Substitutions in a minibinder against a DinB-like domain-containing protein

The target was a DinB-like domain-containing protein from Bacillaceae, possibly a single domain of it: MEKQNILLHYEQSIQWVQKLETLSEEQWRTPIKEGKWSIAEIIGHLIPWDMFIIKDRMPYFFKDIDLPKGPDAQALNDQAASESRVRTKEETIERFADTRKTLLSALQEMNDDLWSKELIIGKSTLSLAAYFQGMVEHDNHHFEQIKNVI

The starting design was a 94-residue minibinder: SPSGLTPEAEKEFREYAEGELEYVMSVVAGYEKETVEAVKELAEKIAEQLLRGEVNLEEFEKIISKMPPPARRRAKEMVRKMKEAFERIKRKSQ

Predicted starting complex, target first:
Amino acid sequence: MEKQNILLHYEQSIQWVQKLETLSEEQWRTPIKEGKWSIAEIIGHLIPWDMFIIKDRMPYFFKDIDLPKGPDAQALNDQAASESRVRTKEETIERFADTRKTLLSALQEMNDDLWSKELIIGKSTLSLAAYFQGMVEHDNHHFEQIKNVI
Amino acid sequence: SPSGLTPEAEKEFREYAEGELEYVMSVVAGYEKETVEAVKELAEKIAEQLLRGEVNLEEFEKIISKMPPPARRRAKEMVRKMKEAFERIKRKSQ
Repeated sequence: MEKQNILLHYEQSIQWVQKLETLSEEQWRTPIKEGKWSIAEIIGHLIPWDMFIIKDRMPYFFKDIDLPKGPDAQALNDQAASESRVRTKEETIERFADTRKTLLSALQEMNDDLWSKELIIGKSTLSLAAYFQGMVEHDNHHFEQIKNVI
Repeated sequence: SPSGLTPEAEKEFREYAEGELEYVMSVVAGYEKETVEAVKELAEKIAEQLLRGEVNLEEFEKIISKMPPPARRRAKEMVRKMKEAFERIKRKSQ
């Protein structure tokens, strides 16, 4: 998957999530399955993960230093879910869109030749494109969960 | 050690395993809690079993099957990489 397909995903994801504004409060807040997140929590947890990429990955790619370690996933996900339960639907969608637009703008500005360049996370070497393809796969996993209940 | 590794080689392998888990977590951290915990469990079991010399591939597949497909692919790759690293480190230490 090349830079253009990754950028298209990010652009389309903003529009798709904004359309969720039309969901009822019940649809927004009901867990997708017993013991699982609601749509509110699913969308809400994407916000801090996008922010992590913006603040703790993007500035350090290709800088001849170790990338910062990722946050504690459980703690970040739990905090994000908790915050989404007290935010309105409108605020959650607005924060998602604003954050993802910032990420999309930063990705658009990256030189095309960087997308095949390799980076190191832990002990693995992968291209920048492969890194963001993983983020696209994560988004699509969650978007399919939502589509199955709306 | 039952694996035949020197203490230095065992340390090198454990550091590799931690780094590989760090990579996989960078991709799966936003998935469901059950998936994240399954990836962590798998990493621990692979490392423990390799170091003991008692690898049970069916147990790994059981853990992997609980994950959504994108995470399964990542988990299968982690198993392969850790096995290859273990063998490389073992050969180097002998």

Binder helix 1 lay along target residues I121 to L126. The following loop met target W49, N77 and a histidine cluster (H45, H138, H141, H142), while helix 4 reached target E137 and S124. All structures and outcomes were computed, not measured in an assay. Each step was made on, and compared with, the best design so far, termed the template.

Step 1. Once K to Q at position 81 was introduced, predicted binding weakened. In helix 4, K81 had hydrogen-bonded to target S124, whereas Q81 found no lasting partner, perhaps because glutamine is shorter and uncharged. The backbone hydrogen bond between binder G19 and target K123 also disappeared. The starting design remained the template.

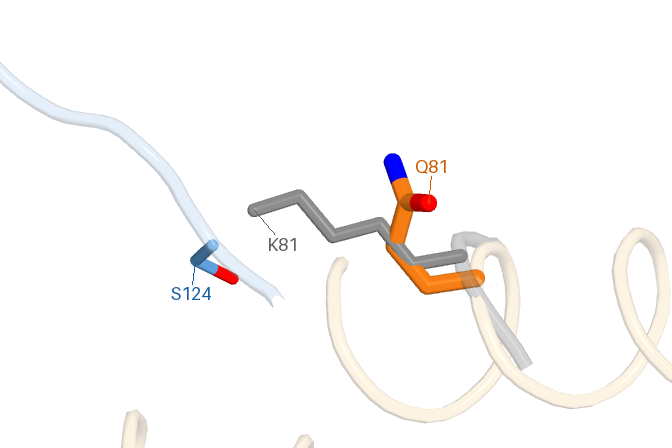
K to Q at position 81 near target S124, with the old side chain in gray, the new in orange and target residues in blue. Here and below, any dashes link polar atoms that lie close in one sampled model; the text follows the consensus of the predictions, so the two can differ.

Step 2. Given K to R at position 33 and V to I at position 36, the variant was expected to surpass the template in binding. In helix 2, K33 had only grazed target Q74, and V36 target A73. R33 packed against Q74, formed a backbone hydrogen bond to it and made a salt bridge with target D78, while I36 also reached Q74. The larger side chains apparently closed a gap, although their separate contributions were unresolved. Both were carried forward.

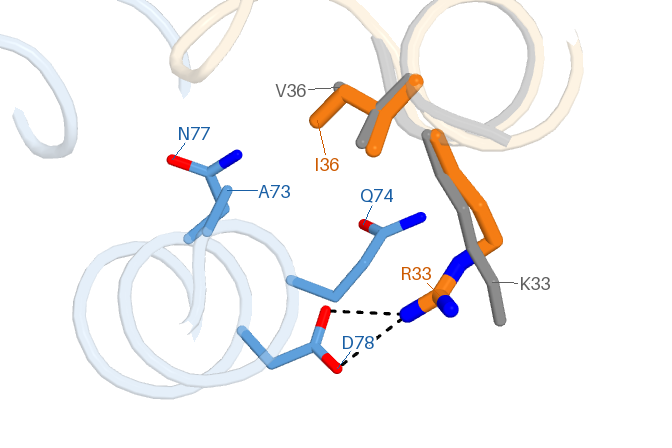
K to R at position 33 and V to I at position 36, with target A73, Q74, N77 and D78.

Step 3. For predicted binding, S to I at position 26 was harmful. Both side chains rested against target I121, so the added hydrophobic bulk gained no partner. Elsewhere in helix 1, G19 lost its bond to target K123 and E22 its contact with target G122, suggesting that the branched residue displaced the helix. S26 was retained.

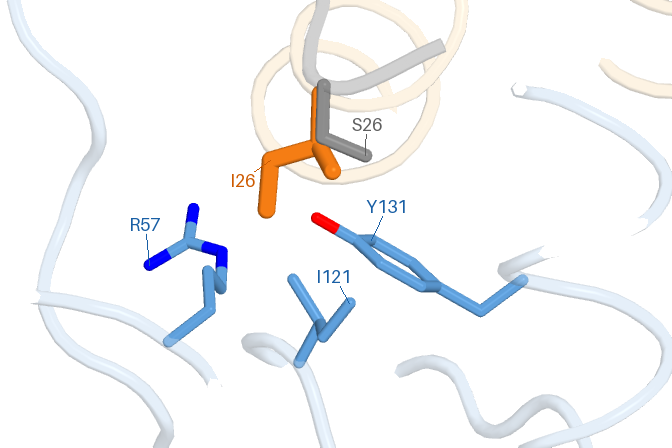
S to I at position 26, with target R57, I121 and Y131.

Step 4. Against the template, the variant with E to K at position 15 roughly tied on predicted affinity. Either residue in helix 1 only brushed target K123, which probably explains why reversing the charge mattered so little. The template was unchanged.

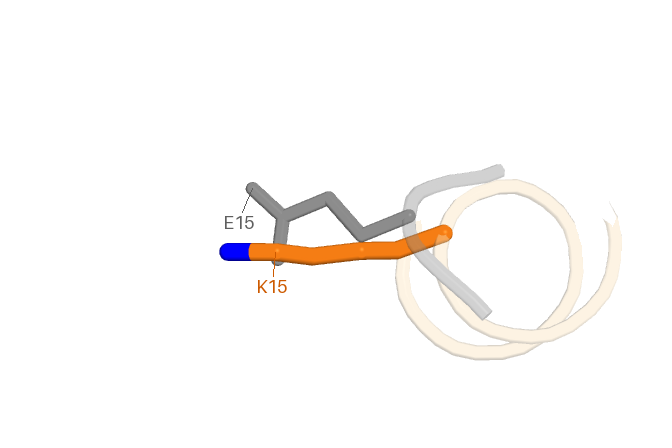
E to K at position 15, with no target residue close enough to be drawn.

Step 5. Checked in silico, E to H at position 15 looked about neutral. Histidine turned the marginal contact with target K123 into a hydrogen bond, but such a bond at the rim of an interface may be worth little more than one to water. E15 was kept.

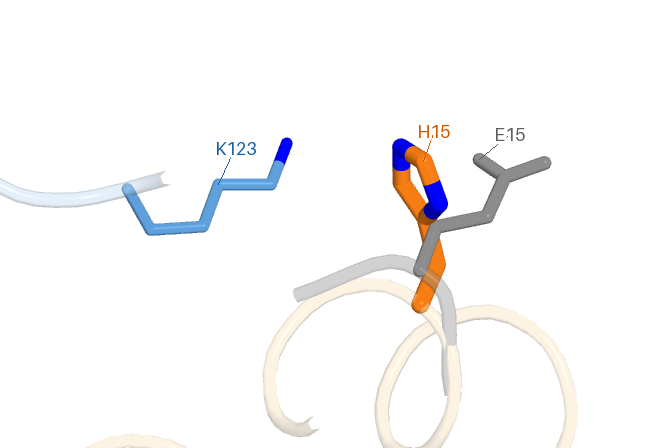
E to H at position 15, with target K123.

Step 6. E to Q at position 20 likely made little difference to binding. The amide preserved the hydrogen bond from helix 1 to target S124, suggesting that the charge was dispensable. Binder Y16 and G19 lost their contacts with target K123 at no evident cost, so loss of the G19 bond alone did not signal a poorer design. The template stood.

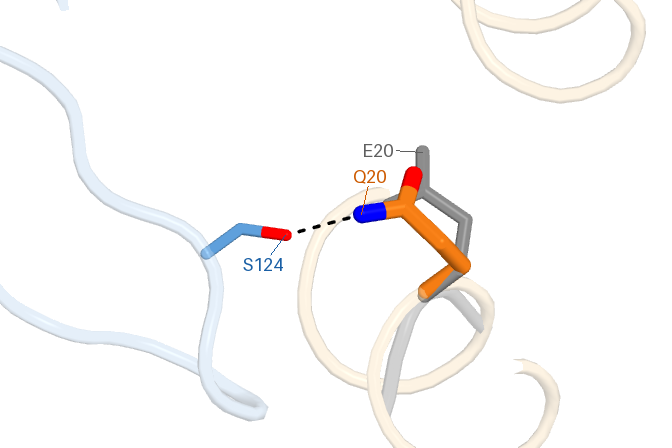
E to Q at position 20, with target S124.

Step 7. Once Y to T at position 31 and R to Q at position 33 were introduced, predicted binding became far weaker. The loop residue Y31 had lain against target H138 and H141, and R33 had engaged target Q74 and D78. The variant could not be placed reliably on the target, so its contacts were unknown. Losing an aromatic ring and a charge together was a plausible cause, and neither substitution was kept.

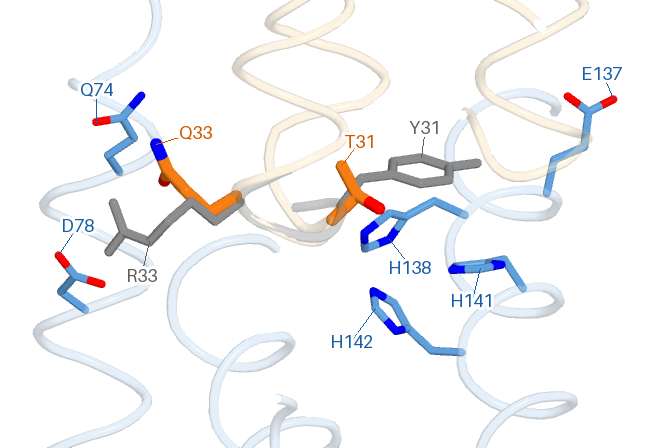
Y to T at position 31 and R to Q at position 33, with target Q74, D78, H138 and H141.

Step 8. Given G to A at position 30, the variant was expected to fall short of the template in binding. The backbone of G30 had hydrogen-bonded to target H45, H138 and H142. Alanine added packing against target W49 and H138 but gave up the H142 bond. Binder Y31 gained a backbone bond to target N77, and R33 lost its own to target Q74. Even a methyl group seemed to disturb the loop's fit, and G30 stayed.

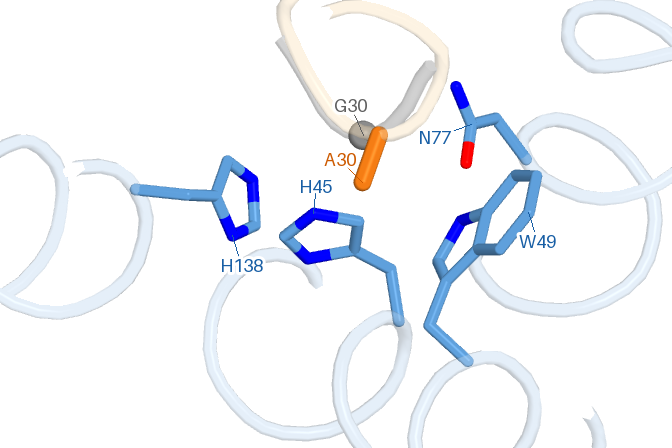
G to A at position 30, with target H45, W49, N77 and H138.

Step 9. For predicted binding, Y to A at position 31 was very harmful. Packing against target H138 and H141 gave way to a faint contact with H142. Helix 1 also shifted, with binder E12, E15 and Y16 gaining contacts while G19, E22 and Y23 lost some. This single substitution suggested that the tyrosine ring, well suited to packing with histidines, anchored the pose. Y31 was retained.

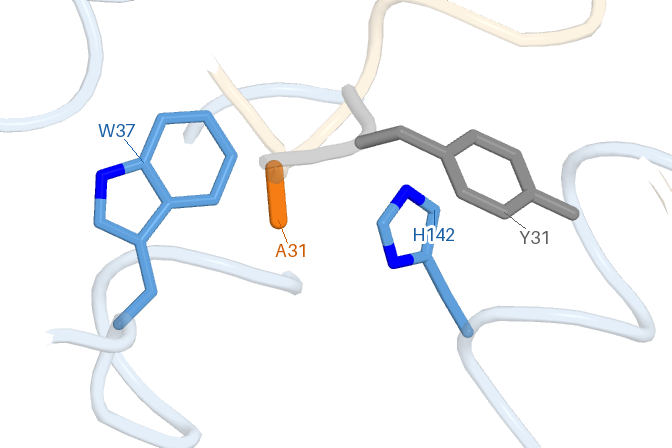
Y to A at position 31, with the old binder laid onto the new pose and target W37 and H142 drawn.

Step 10. Against the template, the variant with A to G at position 29 won on predicted affinity. The loop kept its backbone hydrogen bond to target N77 but no longer packed against target W49, and binder R33 lost its backbone bond to target Q74. The contacts did not explain the gain, although glycine may have relieved crowding or backbone strain. This variant became the template.

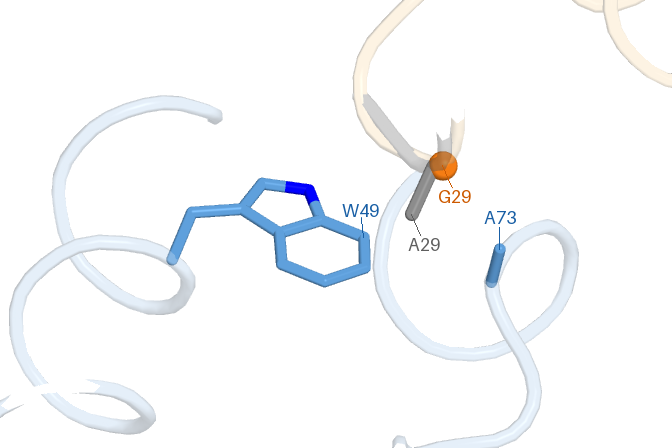
A to G at position 29, with target W49 and A73.

Step 11. Checked in silico, I to T at position 36 looked comparable to the template. A hydrogen bond to target Q74 replaced packing against it. Glutamine offers both an aliphatic stem and a polar tip, so the two contacts may have been interchangeable. I36 was kept.

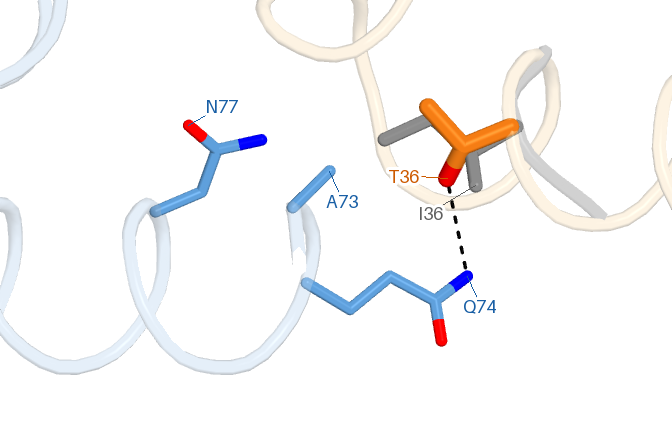
I to T at position 36, with target A73, Q74 and N77.

Step 12. E to T at position 22, combined with G to M at position 29, was likely a setback. T22 still lay against target G122, and M29 kept the backbone bond to target N77 while adding contact with W49. Binder Y31 gained a backbone bond to N77, but the G19 bond to target K123 and the R74 salt bridge with target E137 were lost. Methionine may have wedged the loop out of position, though its effect was not isolated. Both substitutions were dropped.

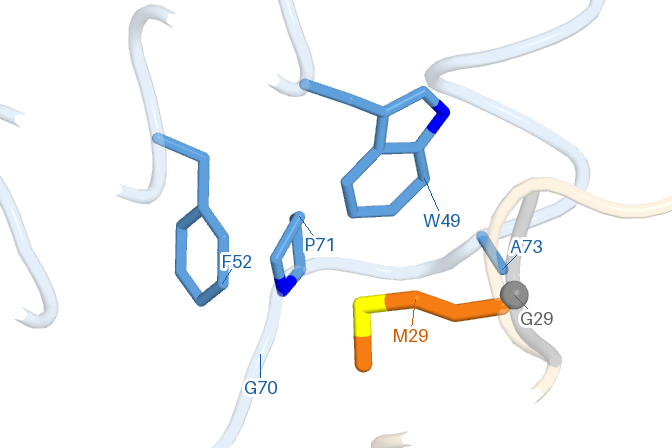
G to M at position 29, with target W49, F52 and A73.

Step 13. Once R to K at position 73 was introduced, predicted binding became neither appreciably tighter nor weaker. Lysine maintained the salt bridge from helix 4 to target E137, suggesting that either positive side chain sufficed. The template kept R73.

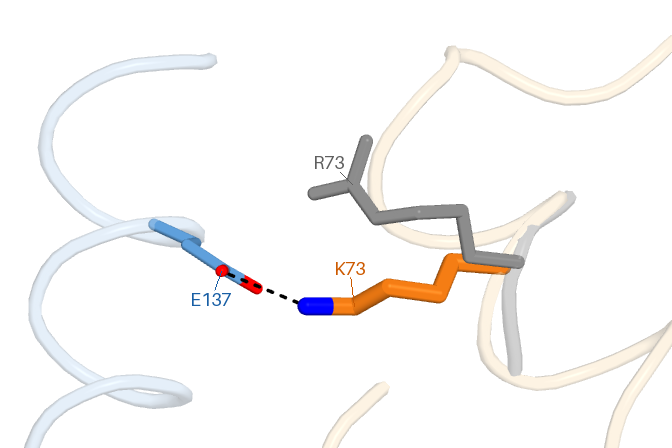
R to K at position 73, with target E137.

Step 14. Given G to L at position 29, the variant was expected to bind less well than the template. Leucine packed against target W49 and F52 but lost the backbone bond to N77. The changes elsewhere repeated those of step 12, including the broken R74 salt bridge, and binder P70 also met target E137. Bulk here apparently cost more in overall fit than it earned in hydrophobic contact. G29 remained.

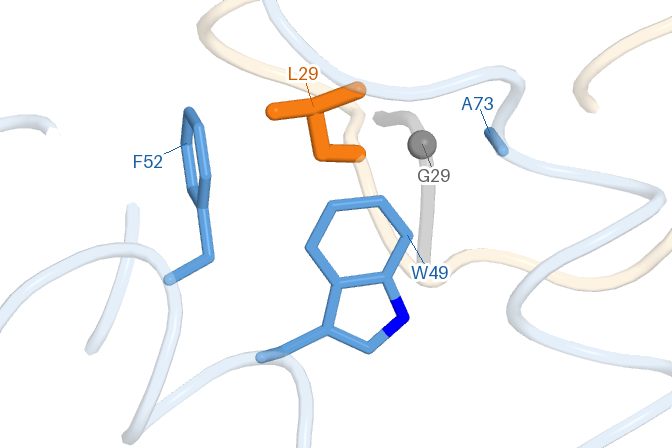
G to L at position 29, with target W49, F52 and A73.

Step 15. For predicted binding, Y to S at position 31 together with R to D at position 33 was severely detrimental. S31 made a backbone bond to target N77 but lacked the histidine packing. D33 placed a negative charge beside target D78, replacing a salt bridge with probable repulsion. Binder V27 and P70 gained contacts, while G19 and E22 lost theirs. The penalty could not be divided between the substitutions, and neither was adopted.

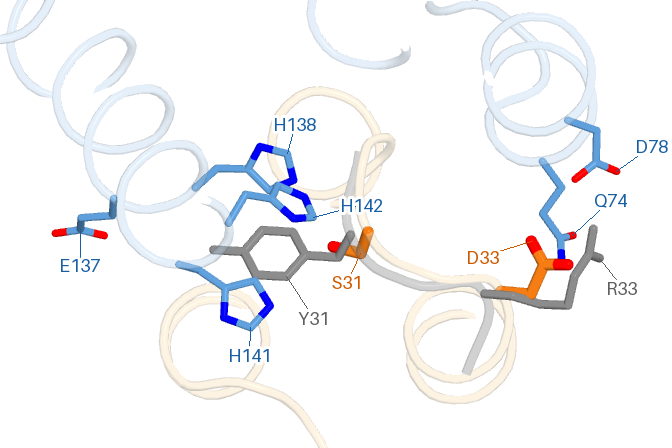
Y to S at position 31 and R to D at position 33, with target Q74, D78, H138 and H141.

Step 16. Against the template, the variant with V to L at position 27 came out ahead on predicted affinity. In helix 1, valine had only skimmed target G134 and M135, whereas leucine reached target L126. The longer side chain probably extended the hydrophobic contact already made there by binder Y23. L27 entered the template.

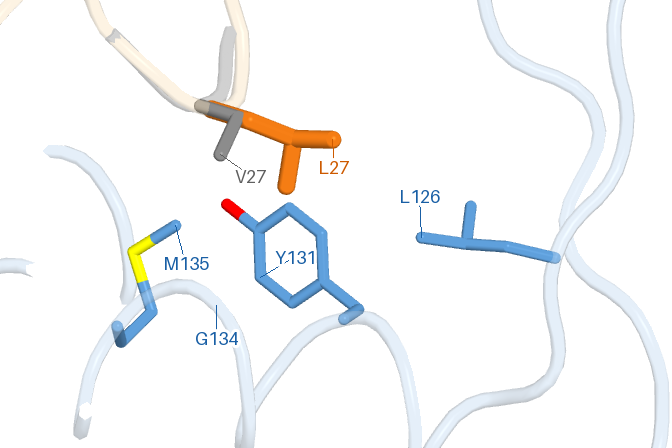
V to L at position 27, with target L126, Y131, G134 and M135.

Step 17. Checked in silico, Y to E at position 31 with R to T at position 74 looked like a major downgrade. E31 still touched target H138 and gained a backbone bond to N77, but left H141. T74 could not sustain the salt bridge with target E137. Binder E32 also lost hold of H141, and L27 of target L126. Tyrosine removal could have accounted for much of this, leaving the cost of T74 uncertain. The template was unchanged.

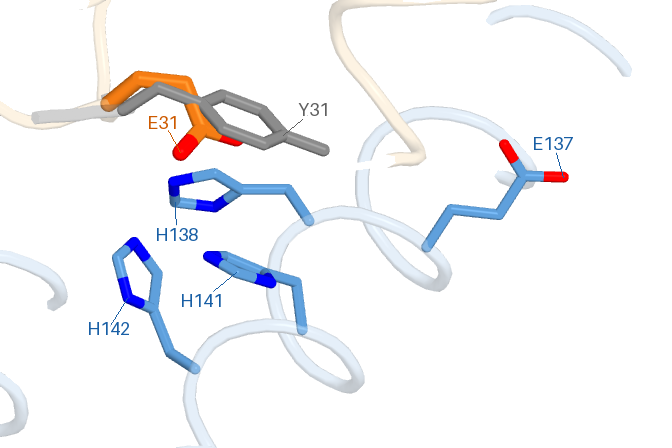
Y to E at position 31, with target E137, H138, H141 and H142.

Step 18. E to A at both positions 15 and 22 was likely a setback. Neither alanine kept a steady contact, whereas E15 had brushed target K123 and E22 had lain against target G122. Binder L27 gained target Y131, but Y16, S26 and R74 lost their contacts with target K123, I121 and E137, respectively. The tolerance of position 15 in steps 4 and 5 pointed to position 22, although no variant confirmed this. Both glutamates were kept.

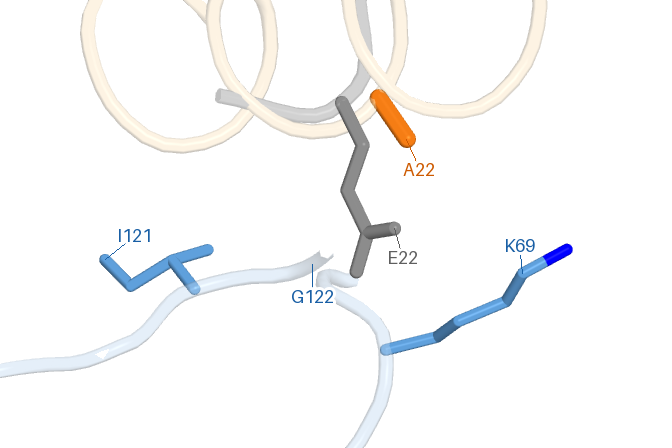
E to A at position 22, with target K69, I121 and G122.

The best design overall came from step 16 and carried L27, G29, R33 and I36. It was predicted to bind far better than the starting design, with a confidently modelled interface.

Final sequence: SPSGLTPEAEKEFREYAEGELEYVMSLVGGYERETIEAVKELAEKIAEQLLRGEVNLEEFEKIISKMPPPARRRAKEMVRKMKEAFERIKRKSQ

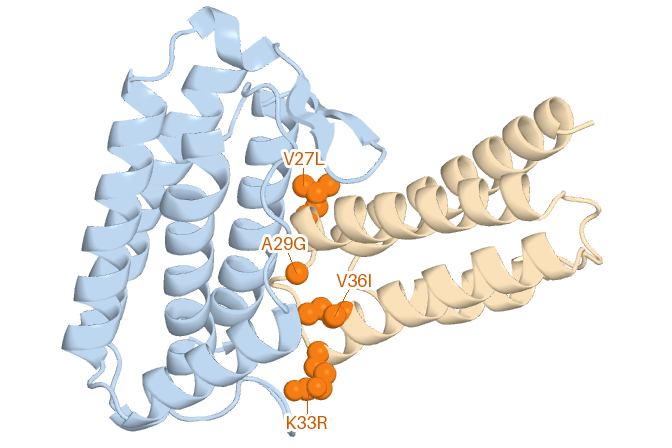
The final complex, with the target in pale blue, the binder in pale orange and side chains that differ from the start as orange spheres.

The predictions favored a binder loop with glycines at positions 29 and 30, bonding through its backbone to target N77 and the histidines, followed by tyrosine at 31 against target H138 and H141. Around this core they favored leucine at 27 for target L126, a small residue at 26 beside target I121, and lysine at 81 for target S124. Arginine at 33 suited target Q74 and D78, with isoleucine or threonine at 36. Positive side chains at 73 and 74 paired with target E137, although the need for R74 was not tested alone. Position 15 tolerated charge changes, and position 20 accepted an amide. The predictions argued against added bulk at 26, 29 or 30, removal of the ring at 31 and, less certainly, an acid facing target D78 or alanine at 22.